Mutating a nanobody against a bacterial virulence factor domain-containing protein

The target, a bacterial virulence factor domain-containing protein or possibly one domain of it, has this sequence: MQEFLARISQRRAASRSGRLRGSGILTRYQILYWKTVPAQVKVFPESGRPLTRLMPDRFQAEIDRMAMEQGLAGTDDYLNQWQWTAKLERSGNPAQVLEALIQELEAEWNSRSSE

The binder, a nanobody of 126 residues, starts from this sequence: QVQLVESGGGLVQAGGSLRLSCAASGNIDDALAYGWYRQTPGSQRELVATILNLPGFRAGNTNYVDSVKGRFTISGDNAKNTVYLQMSSLKPEDTAVYYCNLYEAGPGGESGYNYWGQGTQVTVSS

Here is the predicted structure of the unmutated complex.
């Protein structure tokens, strides 16, 4: 879990730094995972409350299936698997970043299934 | 900082009902789950029920210890930042201090955080 989250944060940070000076508006964000399954994206506008979006329902369905199979449902161990990434930045306004992250996370998830 | 305030405890006859409330205040933007726990003197705090606080509470996102299934119901009201525990068919063995809990997931590499209320006494007389 911690190694997975560290790798995700490192990859996104490297991408961000490669375009930082030429990209214009930067938006901070975090991704909520249960183990390795993304569940929610949070973005931070310069002002106001964070904006959140749940991943499509099939992601929570997968979390529920995994938790049942692993005997975690109804335990504190289930709750302990929830982790936010570090706060990261990328180019775009909050709405653009939110939408792009959802699409990228779905694509990354689908590619894991095909391997 | 998060504050949790429980209410609704008291004395009730066996077979009776009570509804506990837990109002959350402060910076709760990172709240992942609410829970009710209970404790008797000399014992460890026991999980009673949890509910995930993802936007738009989902059916099936609740969980209960076996001894309360079918008798207790946890629910939430996002507009009021409040969770409830409806307790029915109460038994003397349900007598305990009931604590509200709020769990925040930690960022990568850090443990999550638990916030606790002060507790509310529930006493079920035989």
């Amino acid at each position: 879990m911690q190694e997975f989250l560290a790798r995700i944060s490192q990859r996104r940070a490297a991408s961000r730094s490669g375009r930082l000076r030429g990209s214009g508006i930067l938006t901070r964000y975090q991704i909520l995972y249960w183990k390795t399954v993304p569940a929610q994206v949070k973005v931070f506008p310069e002002s106001g409350r964070p904006l959140t979006r749940l991943m499509p329902d099939r992601f929570q369905a997968e979390i529920d299936r995994m938790a049942m199979e692993q005997g975690l449902a109804g335990t504190d161990d289930y709750l302990n698997q929830w982790q936010w990434t570090a706060k990261l930045e990328r180019s775009g306004n909050p709405a653009q970043v939110l939408e792009a992250l959802i699409q990228e996370l779905e694509a990354e998830w689908n590619s894991r299934s095909s391997e | 900082q998060v504050q949790l305030v429980e209410s609704g405890g008291g004395l009730v006859q066996a077979g009776g009902s009570l509804r506990l409330s837990c109002a959350a205040s402060g910076n709760i933007d990172d709240a992942l789950a609410y829970g009710w726990y209970r404790q008797t003197p000399g014992s460890q705090r026991e999980l009673v029920a949890t509910i995930l606080n993802l936007p738009g509470f989902r059916a099936g996102n609740t969980n209960y210890v076996d001894s309360v299934k079918g008798r207790f119901t946890i629910s939430g009201d996002n507009a009021k930042n409040t969770v409830y525990l409806q307790m029915s068919s109460l038994k003397p063995e349900d007598t305990a201090v009931y604590y509200c809990n709020l769990y925040e997931a930690g960022p990568g590499g850090e443990s999550g955080y638990n916030y606790w209320g002060q507790g509310t006494q529930v006493t079920v007389s035989s």

The site on the target combines strand residues, including Q30, L32, Q40, K42, F44, T52, L54 and W82 to W84, with helical residues such as Q2 and Y78 to N80 and loop residues such as R49 and T85 to K87. Numbering runs sequentially along each chain, without an antibody scheme. All structures and binding effects here come from a structure prediction model, and none is measured in a laboratory. Each round mutates the reference, meaning the best design so far, and is compared with it.

What happens when G106Y puts a large ring into the binder's CDR3? In the starting design, G106 is hydrogen bonded to target W84, backbone to backbone. The mutation is predicted to be deleterious and is dropped. The model cannot place the mutant on the target with confidence, so there are no new contacts to interpret. Glycine may allow a backbone shape or a close approach that tyrosine cannot match.

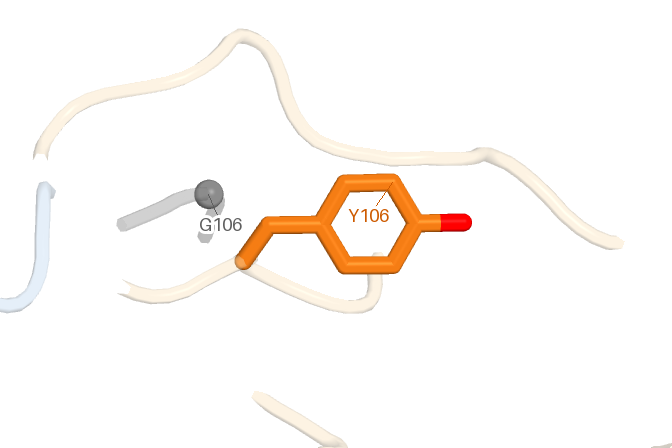
G106Y is shown with no target residue near enough to draw, in a scheme where old side chains are gray, new ones orange and target residues blue. These views use one predicted model apiece and draw its polar contacts as dashes; the text follows the consensus of the predictions, so the two can differ.

How does the binder respond to L52V in CDR2? L52 rests against target W82. With valine there, predicted binding is essentially unchanged, and the reference stays. V52 still meets W82, while binder L54 gains contact with target Q40, binder N63 with target A73, and the backbone of binder G109 with target Q83. The shorter hydrophobic side chain seems sufficient, and the added contacts bring no clear advantage.

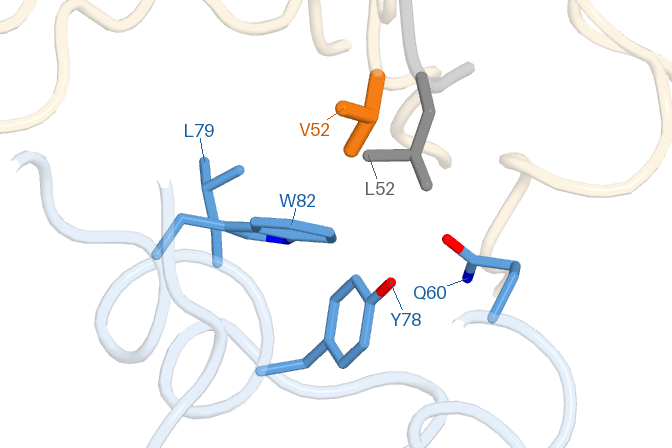
L52V is shown with target Q60, Y78, L79 and W82.

What does P55A do in the same loop? Binder P55 only grazes target Q40, T52 and L54. The mutant ranks better and becomes the reference. A55 brushes the same residues just as lightly, so the contacts do not explain the gain. One possibility is that removing proline's ring lets CDR2 settle more comfortably beside the target's strands.

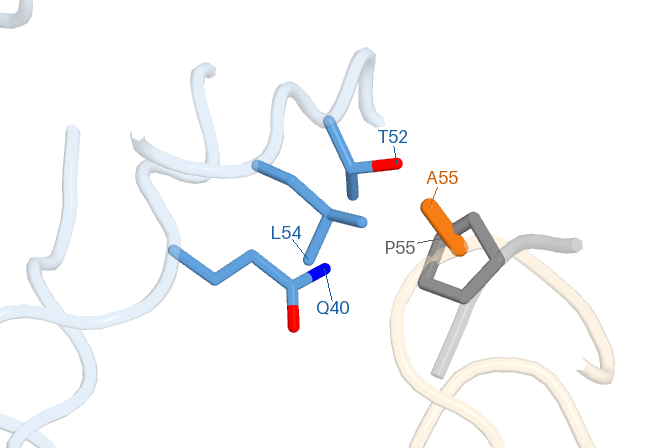
P55A is shown with target Q40, T52 and L54.

What comes of pairing T50N with L54V in CDR2? Binder T50 has only marginal contact with target L79, whereas binder L54 lies against target L54 and W82. Predicted binding is reduced, and neither mutation is kept. N50 remains marginal, and V54 keeps W82 but trades target L54 for Q40. Binder A55 takes up contact with target L54, and binder Y37 loses its hydrogen bond to target D76. Valine may fill this hydrophobic patch less well, but the two mutations cannot be judged separately.

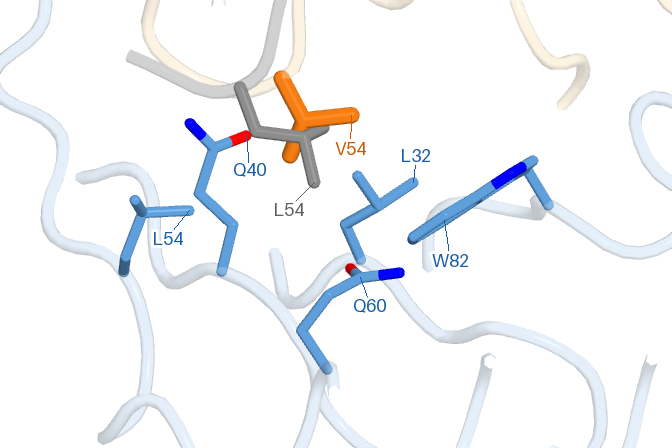
L54V is shown with target L32, Q40, L54, Q60 and W82.

How does A33I in CDR1 fare? The methyl group of binder A33 hardly reaches target L79. This design ranks worse and is set aside. I33 does make proper contact with L79, so an added hydrophobic contact is no guarantee of a gain. The bulky, branched side chain may disturb the way the surrounding loops sit.

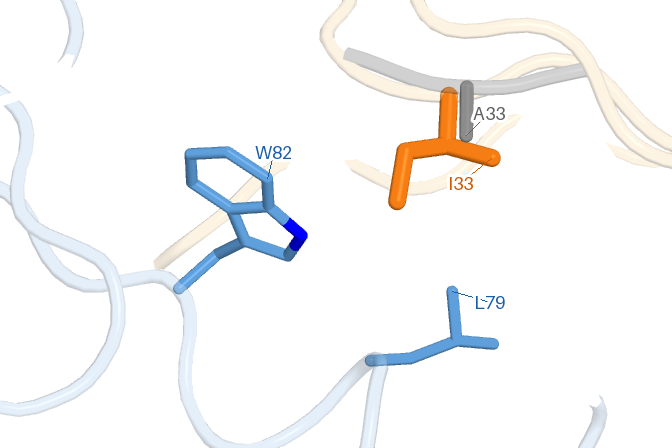
A33I is shown with target L79 and W82.

What is the effect of A105T in CDR3? Binder A105 sits against target W82, next to the glycine that pairs with the target's backbone. Threonine is predicted to be deleterious, so alanine stays. T105 touches both W82 and W84, and binder L52 gains target Y78, but binder L54 loses target L54. A branched, partly polar side chain may fit this aromatic surface less well than a methyl group and nudge the neighboring loop.

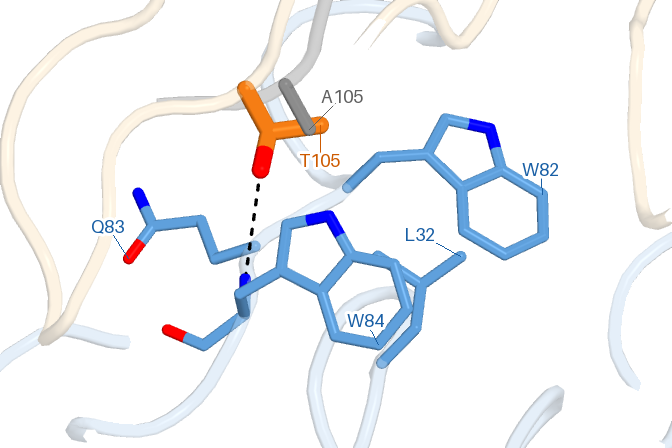
A105T is shown with target L32, W82, Q83 and W84.

What about A105Q together with G109L? In the reference, binder A105 contacts target W82, and the backbone of binder G109 forms a hydrogen bond to target Q2. The pair ranks worse and is not carried forward. Q105 spreads across W82, Q83 and W84, while L109 loses the bond to Q2 and only skims Q83. Either mutation could be responsible, though the result is consistent with a preference for small residues along this stretch.

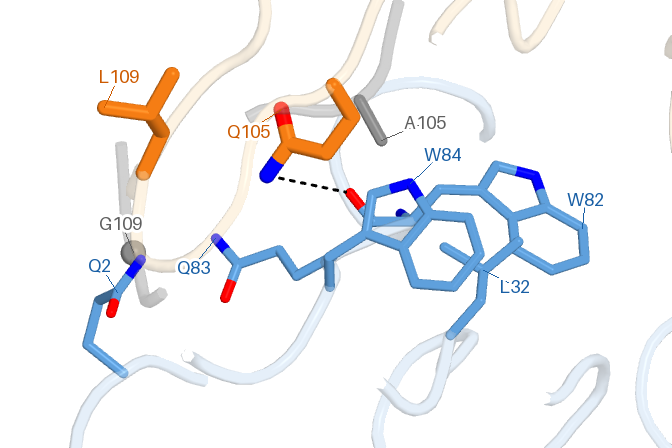
A105Q and G109L are shown with target Q2, L32, W82, Q83 and W84.

Where does P107V lead? Binder P107 lies between the CDR3 glycines that bond to the backbone of target W84, yet it makes only slight contact with Q83 and W84 itself. Predicted binding is greatly improved, and this design becomes the reference, carrying P55A and P107V. V107 now rests against W84, and contact with target L54 passes from binder L54 to A55. Valine favors an extended backbone and has the amide hydrogen that proline lacks, so it plausibly suits a segment running along a target strand, while also offering a hydrophobic surface.

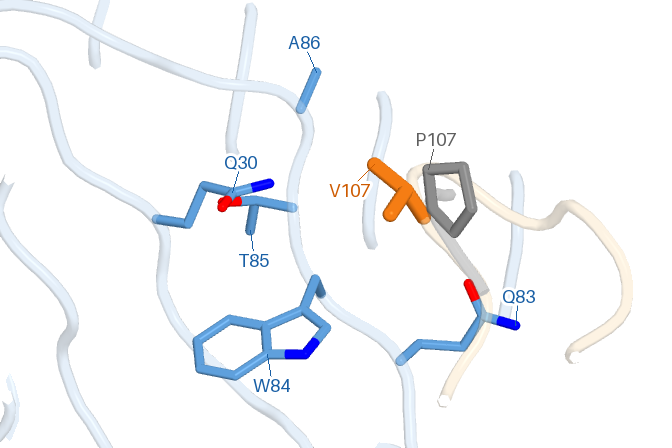
P107V is shown with target Q30, Q83, W84, T85 and A86.

What follows from G109W alone? At this stage, binder G109 uses its backbone to hydrogen bond with target Q2 and Q83. The tryptophan design ranks worse, and glycine is retained. W109 leans on target Q2 and A6, but the hydrogen bonds are gone. As with leucine in the earlier pair, a bulky side chain here appears to cost backbone bonding, and the new surface contact evidently does not compensate.

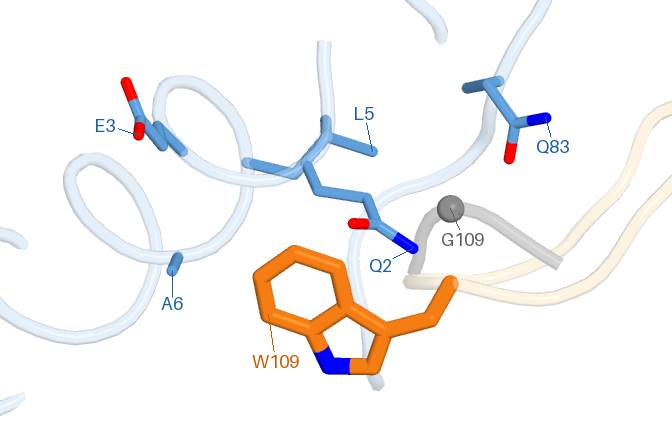
G109W is shown with target Q2, E3, L5, A6 and Q83.

What does E110G do one position along? Binder E110 hydrogen bonds to target Q83 through its backbone. The mutation is predicted to be about neutral, and the reference is left as it is. G110 makes the same bond, which suggests that the acidic side chain contributes little at this interface.

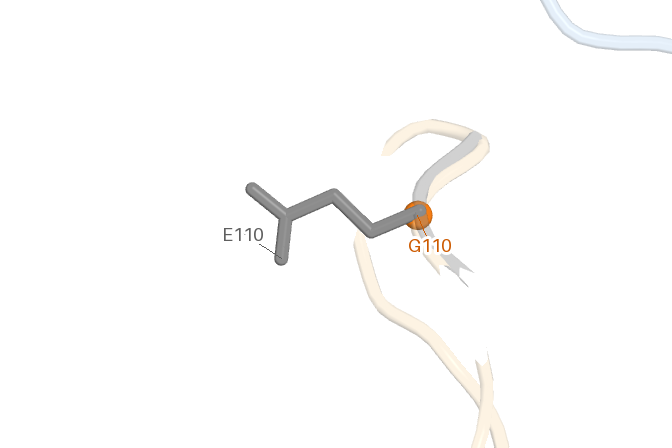
E110G is shown with no target residue near enough to draw.

How do L32Y in CDR1 and L54I in CDR2 behave together? Both binder leucines lie against target W82. The double mutant ranks far worse and is discarded. I54 still reaches W82, but Y32 has no consistent contact with the target. The larger, more polar tyrosine may not fit where leucine does. However, isoleucine's different branching could also matter, and this round cannot divide the loss between them.

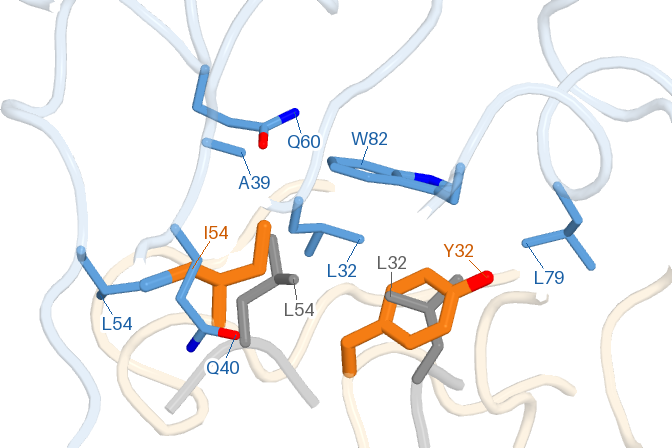
L32Y and L54I are shown with target L32, A39, Q40, L54, Q60, L79 and W82.

What does L32F show as a single mutation? Here binder L32, with its contact to target W82, is replaced by a ring without a hydroxyl. Predicted binding is reduced, so leucine remains. F32 keeps W82 and also reaches target L32, so lost contact is not the explanation. Both designs with a ring at this position fall behind, hinting that leucine's size and flexibility suit the space better.

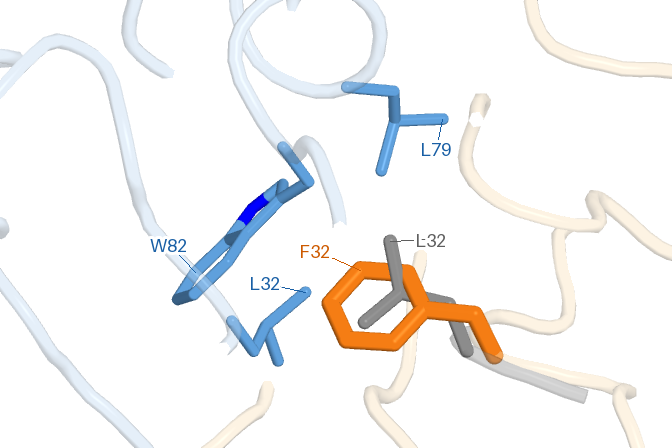
Binder L32F is shown with target L32, L79 and W82.

What happens when D30N is combined with E110G? Binder D30, in CDR1, forms a salt bridge with target K42, and binder E110 has its backbone bond to target Q83. The combination ranks better, and both mutations join the reference. G110 keeps the bond to Q83. N30 gives up the salt bridge, hydrogen bonds to target Q30, and lies against target W84 while bonding to it through the backbone.

Nearby, binder D29 trades its salt bridge with target R49 for one with K87, and gains contact with F44 and a backbone hydrogen bond to K42. Binder Y103 loses a hydrogen bond to target N80. Since E110G alone was about neutral on the same reference, D30N is the likelier source of the gain, although it is not tried alone. A neutral amide can both donate and accept hydrogen bonds, and it probably sits beside tryptophan more easily than a charged carboxylate.

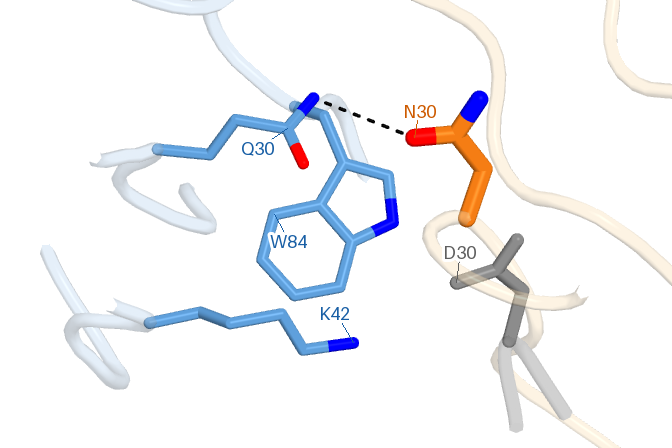
D30N is shown with target Q30, K42 and W84.

How does Y103H affect CDR3? The ring of binder Y103 lies against target L79. Histidine is predicted to be deleterious and is not kept. H103 makes only faint contact with L79 and N80. Binder Y37, L52 and N63 gain contacts with target D76, Y78 and G74, respectively, but binder D29 loses F44 and K87, and binder N30 loses its bond to target Q30. The smaller, more polar ring probably covers L79 poorly, and the distant changes suggest that the whole nanobody shifts.

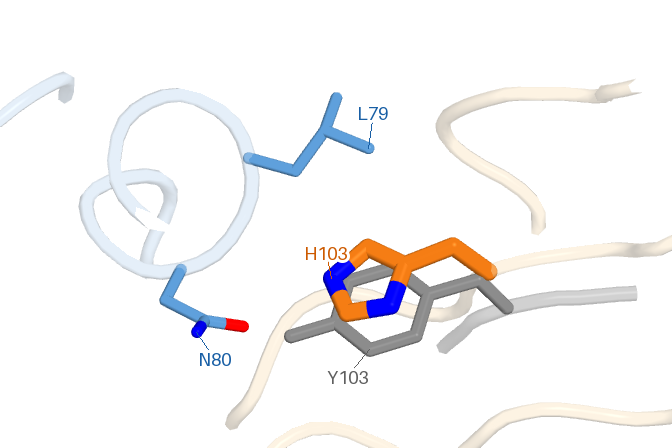
Y103H is shown with target L79 and N80.

What is the result of L52Y? In the current reference, binder L52 just brushes target Y78 and L79. Predicted binding is essentially unchanged, and the mutation is not adopted. Y52 makes fuller contact with L79, to no clear benefit. Because valine was also about neutral earlier, this position seems tolerant of side chain size.

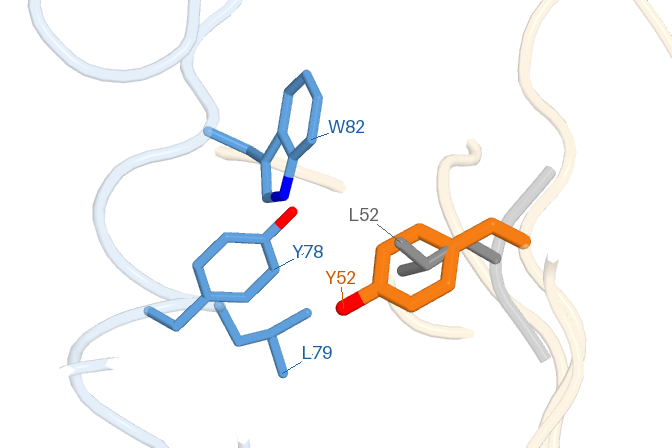
L52Y is shown with target Y78, L79 and W82.

The best design overall carries D30N, P55A, P107V and E110G. It ranks far better than the starting design, and its interface is predicted with confidence.

Its sequence is: QVQLVESGGGLVQAGGSLRLSCAASGNIDNALAYGWYRQTPGSQRELVATILNLAGFRAGNTNYVDSVKGRFTISGDNAKNTVYLQMSSLKPEDTAVYYCNLYEAGVGGGSGYNYWGQGTQVTVSS

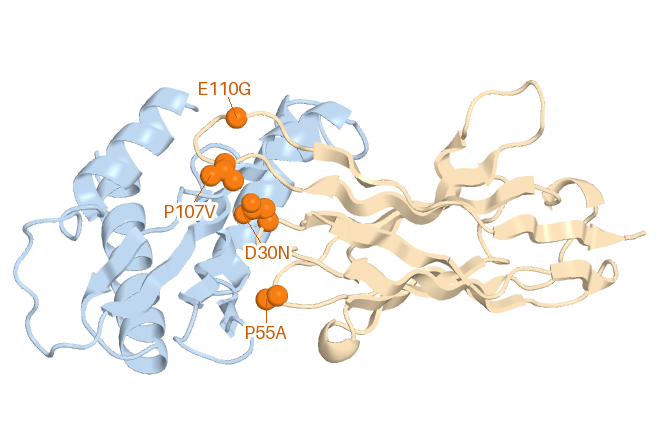
The final complex is shown with the target in pale blue, the binder in pale orange and the side chains that differ from the start as orange spheres.

What does this target want from a binder? The predictions favor a CDR3 that runs closely along target Q83 and W84, with binder G106 and G108 bonding to the W84 backbone and residues 109 and 110 using their backbones to hold Q83. Glycine is favored at 106 and 109, while 110 accepts glycine or glutamate. Valine is strongly preferred to proline at 107, and in the final model it rests against target A86.

Around target W82, the favored binder residues are modest and hydrophobic: L32, A105 and L54, though the last is only ever changed in pairs. Target L79 is better served by tyrosine than by histidine at binder 103. In CDR2, alanine is preferred to proline at 55, where it ends up against target T52 and L54 with a backbone bond to Q40. In CDR1, the predictions favor a neutral N30 beside target Q30 and W84, with the acidic D29 reaching target K87. The backbone of binder framework residues N78 and A79 also bonds to target R49, a contact these rounds do not probe.

The main thing the predictions disfavor is added bulk: rings at binder 32, 106 or 109, isoleucine at 33, and anything tried that is larger than alanine at 105. Several of these touch more of the target and still rank worse, so fit and preserved backbone hydrogen bonds appear to matter more than extra contact.